Target, a bacterial co-chaperone DjlA N-terminal domain-containing protein: MNDFVTNWTKDELKAYIMIFCSHADFNESKAEKAYIKSKIKDLDLQQIHREFDKDNDYQSIQKIRSSLSSLNYNPEELETLITEIKELFMVDGHIDTLEHNLLLGLKHILKDP

Starting binder, an antibody Fv: VH: QVQLQESGPGLVKPSETLSLTCTVSGFSVSGYSLHWVRQAPGKGLEWLGVIKVFGLTLYNTPFTSRLTISVDTSKNQFSLKLSSVTAADTAVYYCARMDGKALEHWGQGTLVTVSS VL: EIVLTQSPDFQSVTPKEKVTITCRASQSVDNYLHWYQQKPDQSPKLLIKHATTLQSGIPSRFSGSGSGTDFTLTINSLEAEDAATYYCQQMNSSPLTFGQGTKLEIK

Backbone model:
């Protein structure tokens, strides 16, 4: 069942995941916004952000899982994505406990879709 | 039909722990951000905290040392424990589910009175 | 912490009148500002999310506007059933906060 099929490109999926991660504490910082923009050229980040704002956590996780499958991410691409999520969390200098636990949960989802 | 229902003792003695359970139906507790909000009699709404996916929690600043929010996936419930209560903790307590970054679904509320 | 200040605290209004309630945030909340209605002895009910989006099932006489720090809830033709307390709430930053509430009474 694919009630959560998206038409995202790999860049759109990456933007969505980064927006999801940056809202772990309900606050996307200016540094996090700048990092996300630096990783994705000429993408309408506002449209991706509006979709994220409409989604609940369940919908977000299911869309991420479905898109990873349909875009055929290989193990190297998944490791690059995980590294970029970690870099996003480190944008303010270090990763806190909430961000660390989120990263662990996401690694599980990303590697076992 | 998403439903949330609070339950627990209506009366708690000062210095003890207030313990409430929110039983949900129509969804799994593990997949959503689930909030506790309270309202002292005749007063406004006060956010207490949230438990998010992966068990992540955030608490309102005055409650960080006294509040625990947890989930029991096997019973499809999430709970609140507030330690060392005083009369100031007398309130109606609501559980709520976040959708679209707003609190769309609320329980009916349960009054907890802190009195000797 | 972001403080939300509503105005007025209380208003007594005649049916069919237009009612405007404001909410001012101590710092920008972008569009992460929501409005709730609470009738006596009931749970809050979501009316407007993201400043302007009318929640499903809410009458079209309700509308919301604003962004950043200044927000408005409007009831264009007040009905008796709209007697309630109204709260704004921000979800831009933890801790999540509510305005102090605006109580509407029907004359």
């Amino acid at each position: 069942m694919n009630d959560f099929v998206t038409n995202w490109t790999k860049d759109e999926l990456k933007a969505y995941i980064m927006i999801f991660c940056s809202h772990a504490d309900f606050n996307e910082s200016k540094a996090e916004k700048a990092y996300i923009k630096s990783k994705i050229k000429d993408l309408d980040l506002q449209q991706i952000h509006r979709e994220f704002d409409k989604d609940n956590d369940y919908q977000s996780i299911q869309k991420i899982r479905s898109s990873l499958s349909s875009l055929n991410y290989n193990p190297e691409e998944l490791e690059t994505l995980i590294t970029e999520i970690k870099e996003l969390f480190m944008v303010d200098g270090h990763i806190d406990t909430l961000e660390h636990n989120l990263l662990l949960g996401l690694k599980h989802i990303l590697k076992d879709p | 039909q998403v439903q949330l229902q609070e339950s627990g003792p209506g009366l708690v003695k000062p210095s003890e722990t207030l313990s409430l359970t929110c039983t949900v139906s129509g969804f799994s507790v593990s997949g959503y951000s689930l909030h506790w909000v309270r309202q002292a009699p005749g007063k406004g709404l006060e956010w207490l905290g949230v438990i998010k996916v992966f068990g992540l929690t955030l608490y309102n600043t005055p409650f960080t040392s006294r509040l625990t929010i947890s989930v029991d996936t096997s019973k499809n419930q999430f709970s609140l424990k507030l330690s060392s209560v005083t009369a100031a903790d007398t309130a109606v307590y609501y559980c709520a589910r976040m959708d679209g970054k707003a609190l769309e679904h609320w329980g009916q509320g349960t009054l907890v009175t802190v009195s000797s | 912490e972001i403080v939300l200040t509503q105005s007025p605290d209380f208003q007594s209004v005649t049916p069919k009148e237009k009612v405007t309630i404001t909410c001012r945030a101590s710092q920008s909340v972008d569009n992460y500002l929501h409005w709730y209605q609470q009738k006596p002895d009931q749970s809050p009910k979501l009316l407007i999310k993201h400043a302007t989006t009318l929640q499903s099932g809410i009458p079209s006489r309700f509308s919301g506007s604003g962004s950043g720090t200044d927000f408005t809830l409007t009831i264009n033709s007040l009905e008796a059933e709209d007697a309630a307390t109204y709260y704004c709430q921000q979800m831009n930053s933890s801790p999540l906060t509510f305005g102090q509430g605006t109580k509407l009474e029907i004359k």

The site has a largely polar side, around target H23 to N27 and F52 to Y58, and a hydrophobic helical patch that includes target I61, L102, G105, L106 and I109. Heavy F54 lies on that patch, while both antibody chains meet around the loop residue target F26. Binder residues are always labelled heavy or light, and numbering runs sequentially along each chain, not by an antibody scheme. All structures and binding outcomes here are computed, not measured.

Round 1. With heavy Y32→F and heavy S33→T, both in CDR-H1, the binder is predicted to bind less avidly. Phenylalanine still rests against target N56 and Y58. Threonine keeps a hydrogen bond to target D57, but the backbone hydrogen bond to that residue disappears. Its extra methyl group may fit poorly, though this round cannot separate the two substitutions. The starting design remains the baseline, the best design so far.

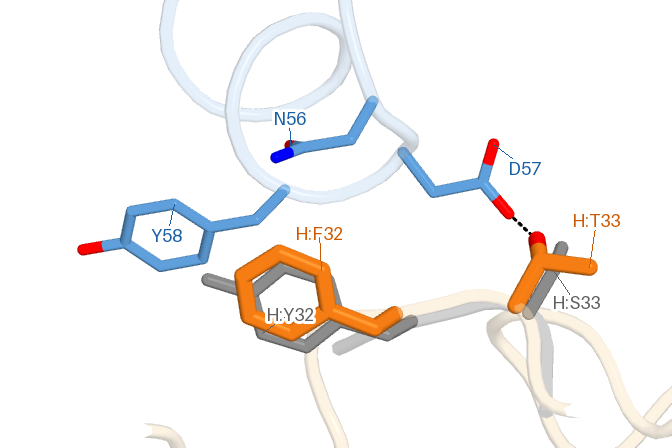
Heavy Y32→F and heavy S33→T beside target N56, D57 and Y58, with old side chains gray, new ones orange and target residues blue. Only one of the repeated predictions is pictured each time, with dashes for its possible hydrogen bonds; the text goes by what most predictions agree on, which may be fewer bonds.

Round 2. Grafting light S94→R onto the baseline leaves its predicted grip about the same. Like serine, arginine at this CDR-L3 position only grazes target D25 and F26, and it forms no salt bridge. Heavy K101 loses contacts with target F52, D53 and D55 at little apparent cost. The substitution is not kept.

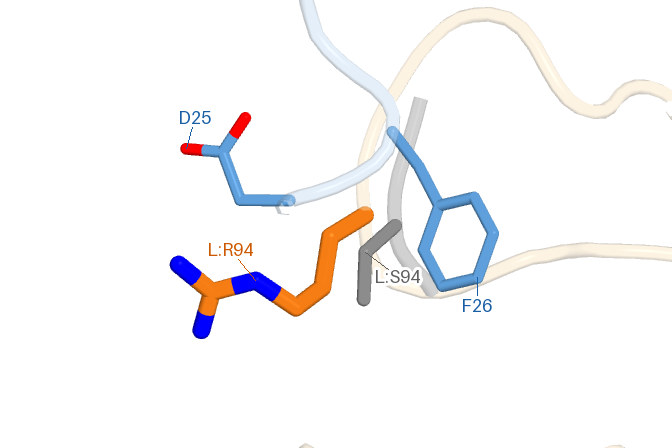
Light S94→R near target D25 and F26.

Round 3. Bearing heavy F54→N in CDR-H2, the binder is expected to bind far less strongly. The phenylalanine ring covers target I61, L102, G105, L106 and I109, a surface that a small polar amide probably cannot complement. No reliable bound structure emerges, so the new contacts are unknown. The baseline stands.

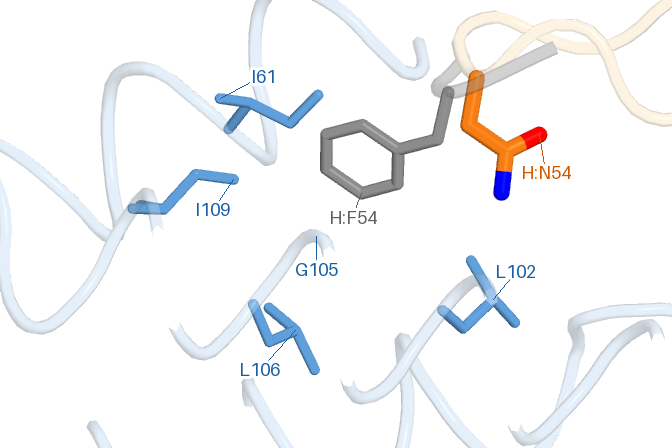
Heavy F54→N with target I61, L102, G105, L106 and I109.

Round 4. In the variant with heavy F54→L and light L96→F, predicted recognition is far poorer than in the baseline. Both substitutions stay hydrophobic, but one shrinks the side chain on the helical patch and the other enlarges a CDR-L3 residue touching target F26. The complex again cannot be modelled with confidence, and either change could be responsible. Both are dropped.

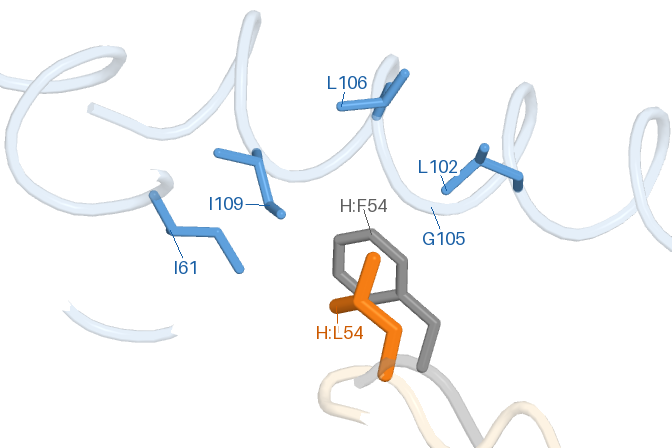
Heavy F54→L with target I61, L102, G105, L106 and I109.

Round 5. Once heavy K52→I and light S93→N are introduced, modelled binding is neither clearly tighter nor weaker. In CDR-H2, isoleucine exchanges lysine's contact with target A24 for one with target F26. In CDR-L3, where serine hardly reached the target, asparagine hydrogen-bonds to target N27 and pairs its backbone with that of target F26. Other residues gain contacts too, so a busier interface need not be a better one. Neither substitution is retained.

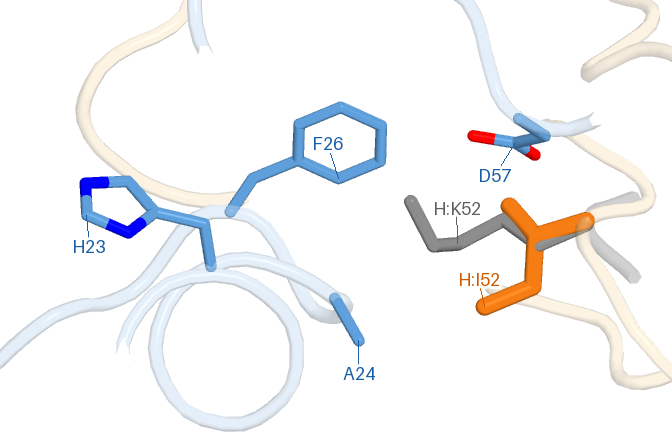
Heavy K52→I among target H23, A24, F26 and D57.

Round 6. With heavy K52→R and light S94→T, the binder is predicted to bind more avidly. Where lysine simply leaned on target A24, arginine hydrogen-bonds to the backbone of target H23 and A24, lies against target F26 and forms a salt bridge with target D57. Its flat, charged guanidinium group is well suited to serving several partners at once. Threonine turns a glancing touch on target F26 into packing, while heavy K101 gives up contacts with target F52, D53 and D55. The gain cannot be assigned to either substitution alone, and both enter the new baseline.

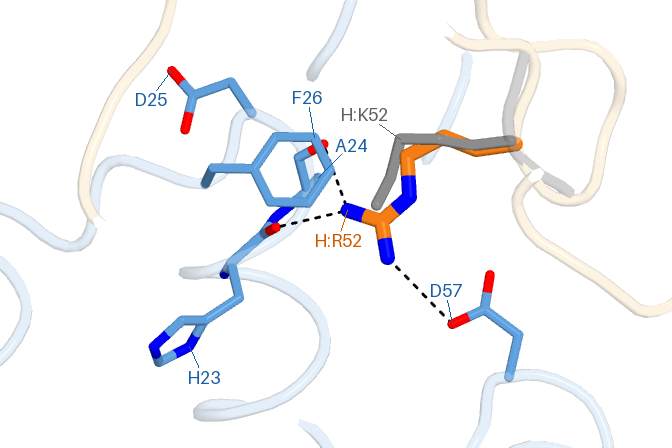
Heavy K52→R among target H23, A24, D25, F26 and D57.

Round 7. Grafting heavy F54→L alone onto the baseline loosens its predicted grip. Leucine still reaches target L102, G105 and I109 but misses target I61 and L106, and nearby heavy L56 shifts from target N101 to L98. Taken with round 3, this suggests that the patch needs both hydrophobicity and the breadth of a ring. Phenylalanine stays.

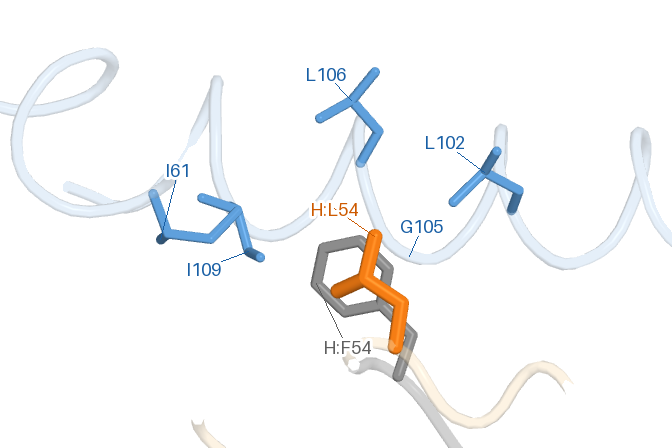
Heavy F54→L facing target I61, L102, G105, L106 and I109.

Round 8. Bearing heavy Y32→F alone, the binder binds with roughly unchanged predicted strength. The ring meets target N56 and Y58 with or without its hydroxyl. This points to heavy S33→T as the likelier cause of the loss in round 1, although the baseline has changed since then. Tyrosine is retained.

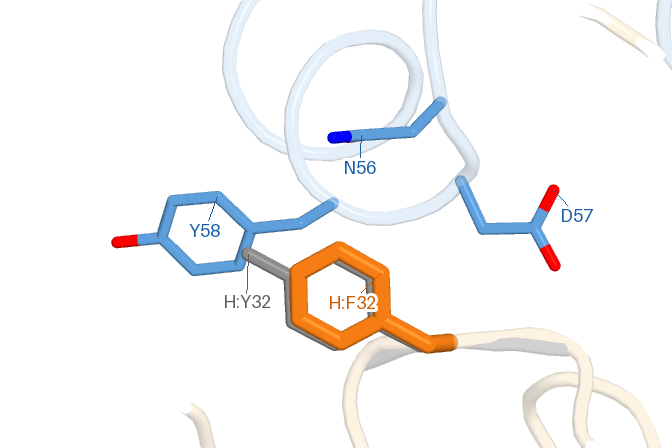
Heavy Y32→F beside target N56, D57 and Y58.

Round 9. In the heavy S33→Y variant, computed recognition is far poorer than in the baseline. Serine's hydrogen bonds to target D57 give way to a bulky ring against target F26 and D57. Some neighbors gain contacts, but heavy R52 comes off target F26 and heavy Y32 comes off target Y58. Crowding is a plausible explanation, and it would also fit the milder loss in the threonine-containing variant. Serine stays.

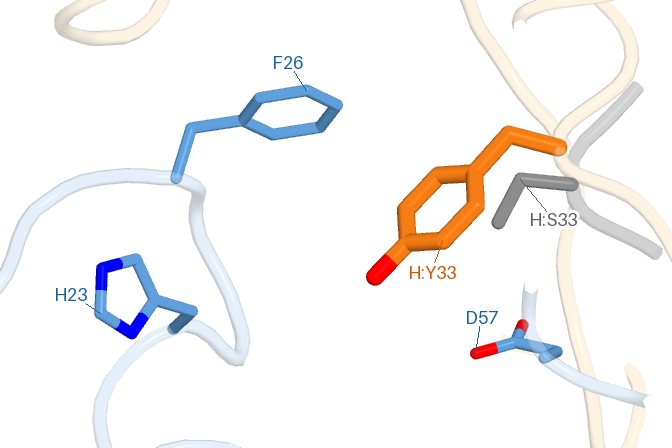
Heavy S33→Y near target H23, F26 and D57.

Round 10. Once heavy V50→F is introduced in CDR-H2, the design becomes a tighter binder in the prediction. Valine already touches target F26, and phenylalanine probably offers that ring a broader, aromatic partner. Elsewhere, heavy V53 gains a backbone hydrogen bond to target D57, heavy D99 bonds to target N56, and heavy L56 reaches target L98.

Meanwhile, heavy L58 leaves target F26 and heavy S33 loses its hydrogen bonds to target D57, which suggests that serine's small size matters more than those bonds. The substitution joins the baseline.

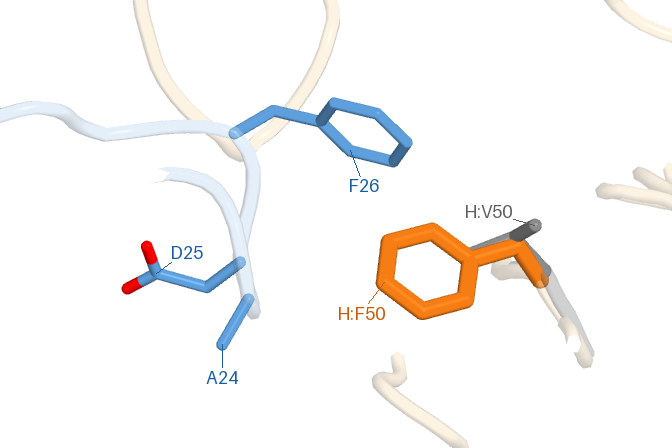
Heavy V50→F near target A24, D25 and F26.

Round 11. With heavy D99→E in CDR-H3, the binder is expected to bind much as before. Glutamate preserves the charge and the hydrogen bond to target N56. Its longer side chain also rests against that residue, to no evident benefit, so the baseline keeps aspartate.

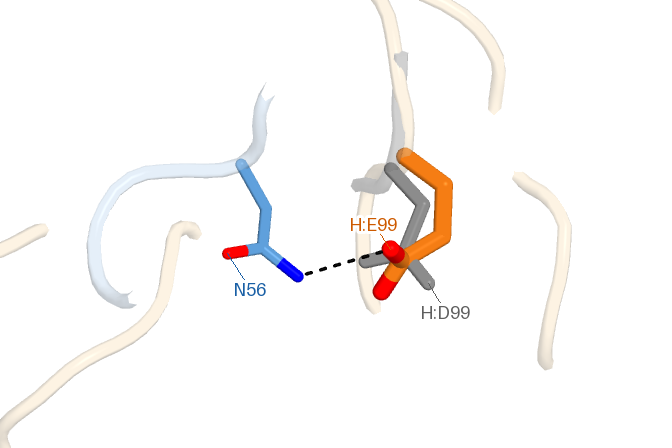
Heavy D99→E beside target N56.

Round 12. Grafting heavy G31→N onto the baseline leaves its modelled grip essentially unchanged. This CDR-H1 position holds target Y58 through a hydrogen bond between backbones, which either residue can supply. Asparagine adds some packing against target Y58, apparently of little value, and is not carried forward.

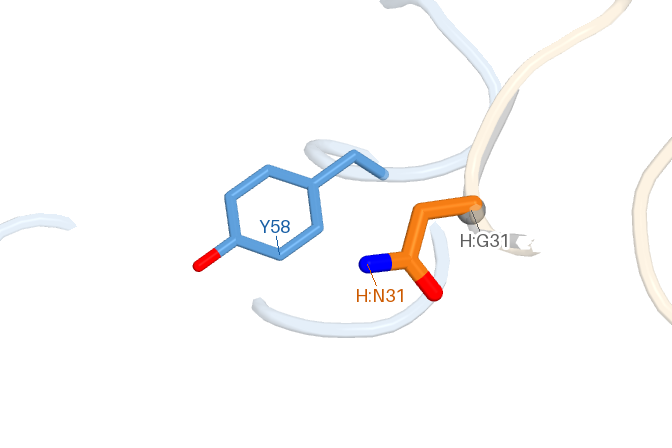
Heavy G31→N beside target Y58.

Round 13. Bearing light M91→R in CDR-L3, the binder is predicted to bind more strongly. Arginine preserves methionine's contact with target F26 and adds a hydrogen bond to target H23. A long nonpolar stem with a polar tip seems to suit this spot between a hydrophobic ring and a histidine. Heavy H35 now touches target F26 as well, and heavy K101 regains its hydrogen bonds to the backbone of target F52 and D55, so some of the benefit may be indirect. This variant becomes the baseline.

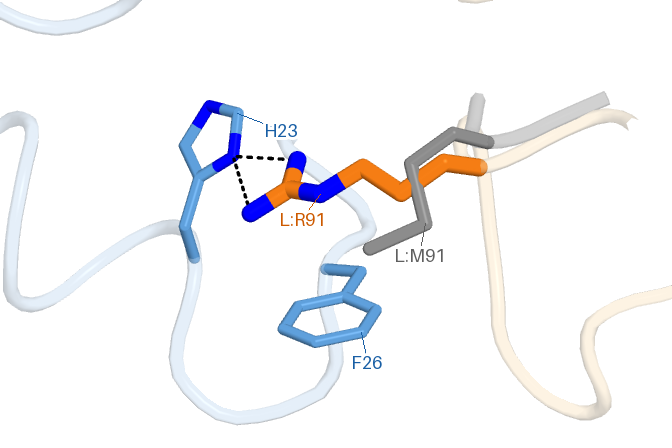
Light M91→R with target H23 and F26.

Round 14. In the variant with heavy Y32→P and light R91→L, predicted recognition falls far below that of the baseline. Proline loses target Y58 and only brushes target N56, and its constrained backbone may reshape CDR-H1. Leucine stays against target F26 but cannot hydrogen-bond to target H23. Although heavy G31 gains a backbone bond with target D57, heavy H35, F54 and D99 lose target F26, I61 and N56, respectively. Either substitution may contribute, and neither is kept.

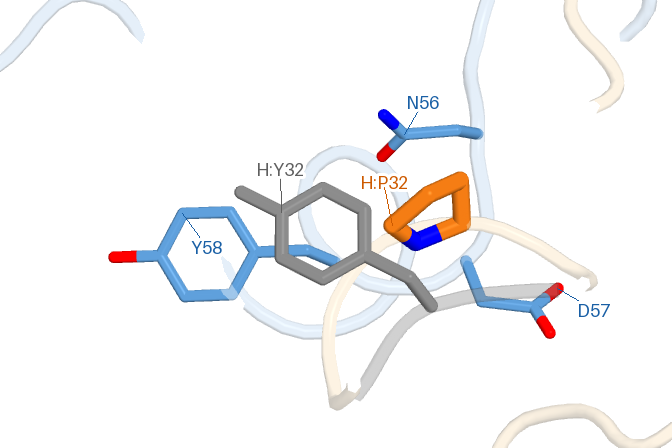
Heavy Y32→P near target N56, D57 and Y58.

Round 15. Once heavy Y32→I is introduced, computed binding is neither appreciably tighter nor weaker. Isoleucine keeps the contact with target N56 and gives up target Y58. Packing against that tyrosine therefore seems dispensable here, and its loss alone is unlikely to explain round 14. The baseline is unchanged.

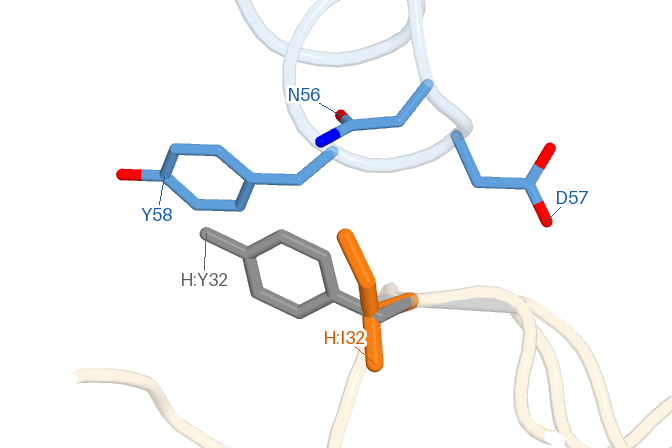
Heavy Y32→I near target N56, D57 and Y58.

The best design is the baseline set in round 13. It carries heavy V50→F, heavy K52→R, light M91→R and light S94→T, and it is predicted to bind far better than the starting design, with a confidently modelled interface.

Final binder: VH: QVQLQESGPGLVKPSETLSLTCTVSGFSVSGYSLHWVRQAPGKGLEWLGFIRVFGLTLYNTPFTSRLTISVDTSKNQFSLKLSSVTAADTAVYYCARMDGKALEHWGQGTLVTVSS VL: EIVLTQSPDFQSVTPKEKVTITCRASQSVDNYLHWYQQKPDQSPKLLIKHATTLQSGIPSRFSGSGSGTDFTLTINSLEAEDAATYYCQQRNSTPLTFGQGTKLEIK

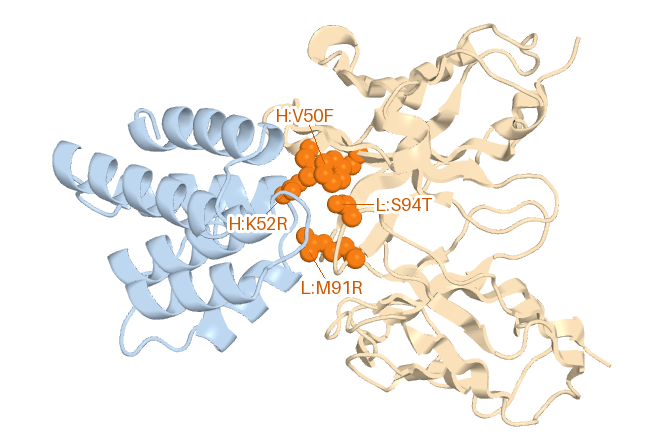
The whole final complex, with the target pale blue, the binder pale orange and the side chains that differ from the start as orange spheres.

Against this target, the predictions favor a binder built on two hydrophobic contacts. One is a broad aromatic ring at heavy 54, spanning target I61, L102, G105, L106 and I109. The other is a pocket around target F26, with an aromatic residue at heavy 50 supported by heavy H35, R52 and M98 and light R91, T94 and L96.

At the rim of that pocket, they favor side chains that both pack and hydrogen-bond. Arginine at light 91 reaches target H23. Arginine at heavy 52, favored together with threonine at light 94, links the backbone of target H23 and A24 to target D57.

The predictions argue against a smaller or polar residue at heavy 54, added bulk at heavy 33, and the combination of proline at heavy 32 with leucine at light 91. They tolerate phenylalanine or isoleucine at heavy 32, asparagine at heavy 31 and glutamate at heavy 99, but none of these changes near target N56 and Y58 brings a clear gain in predicted binding.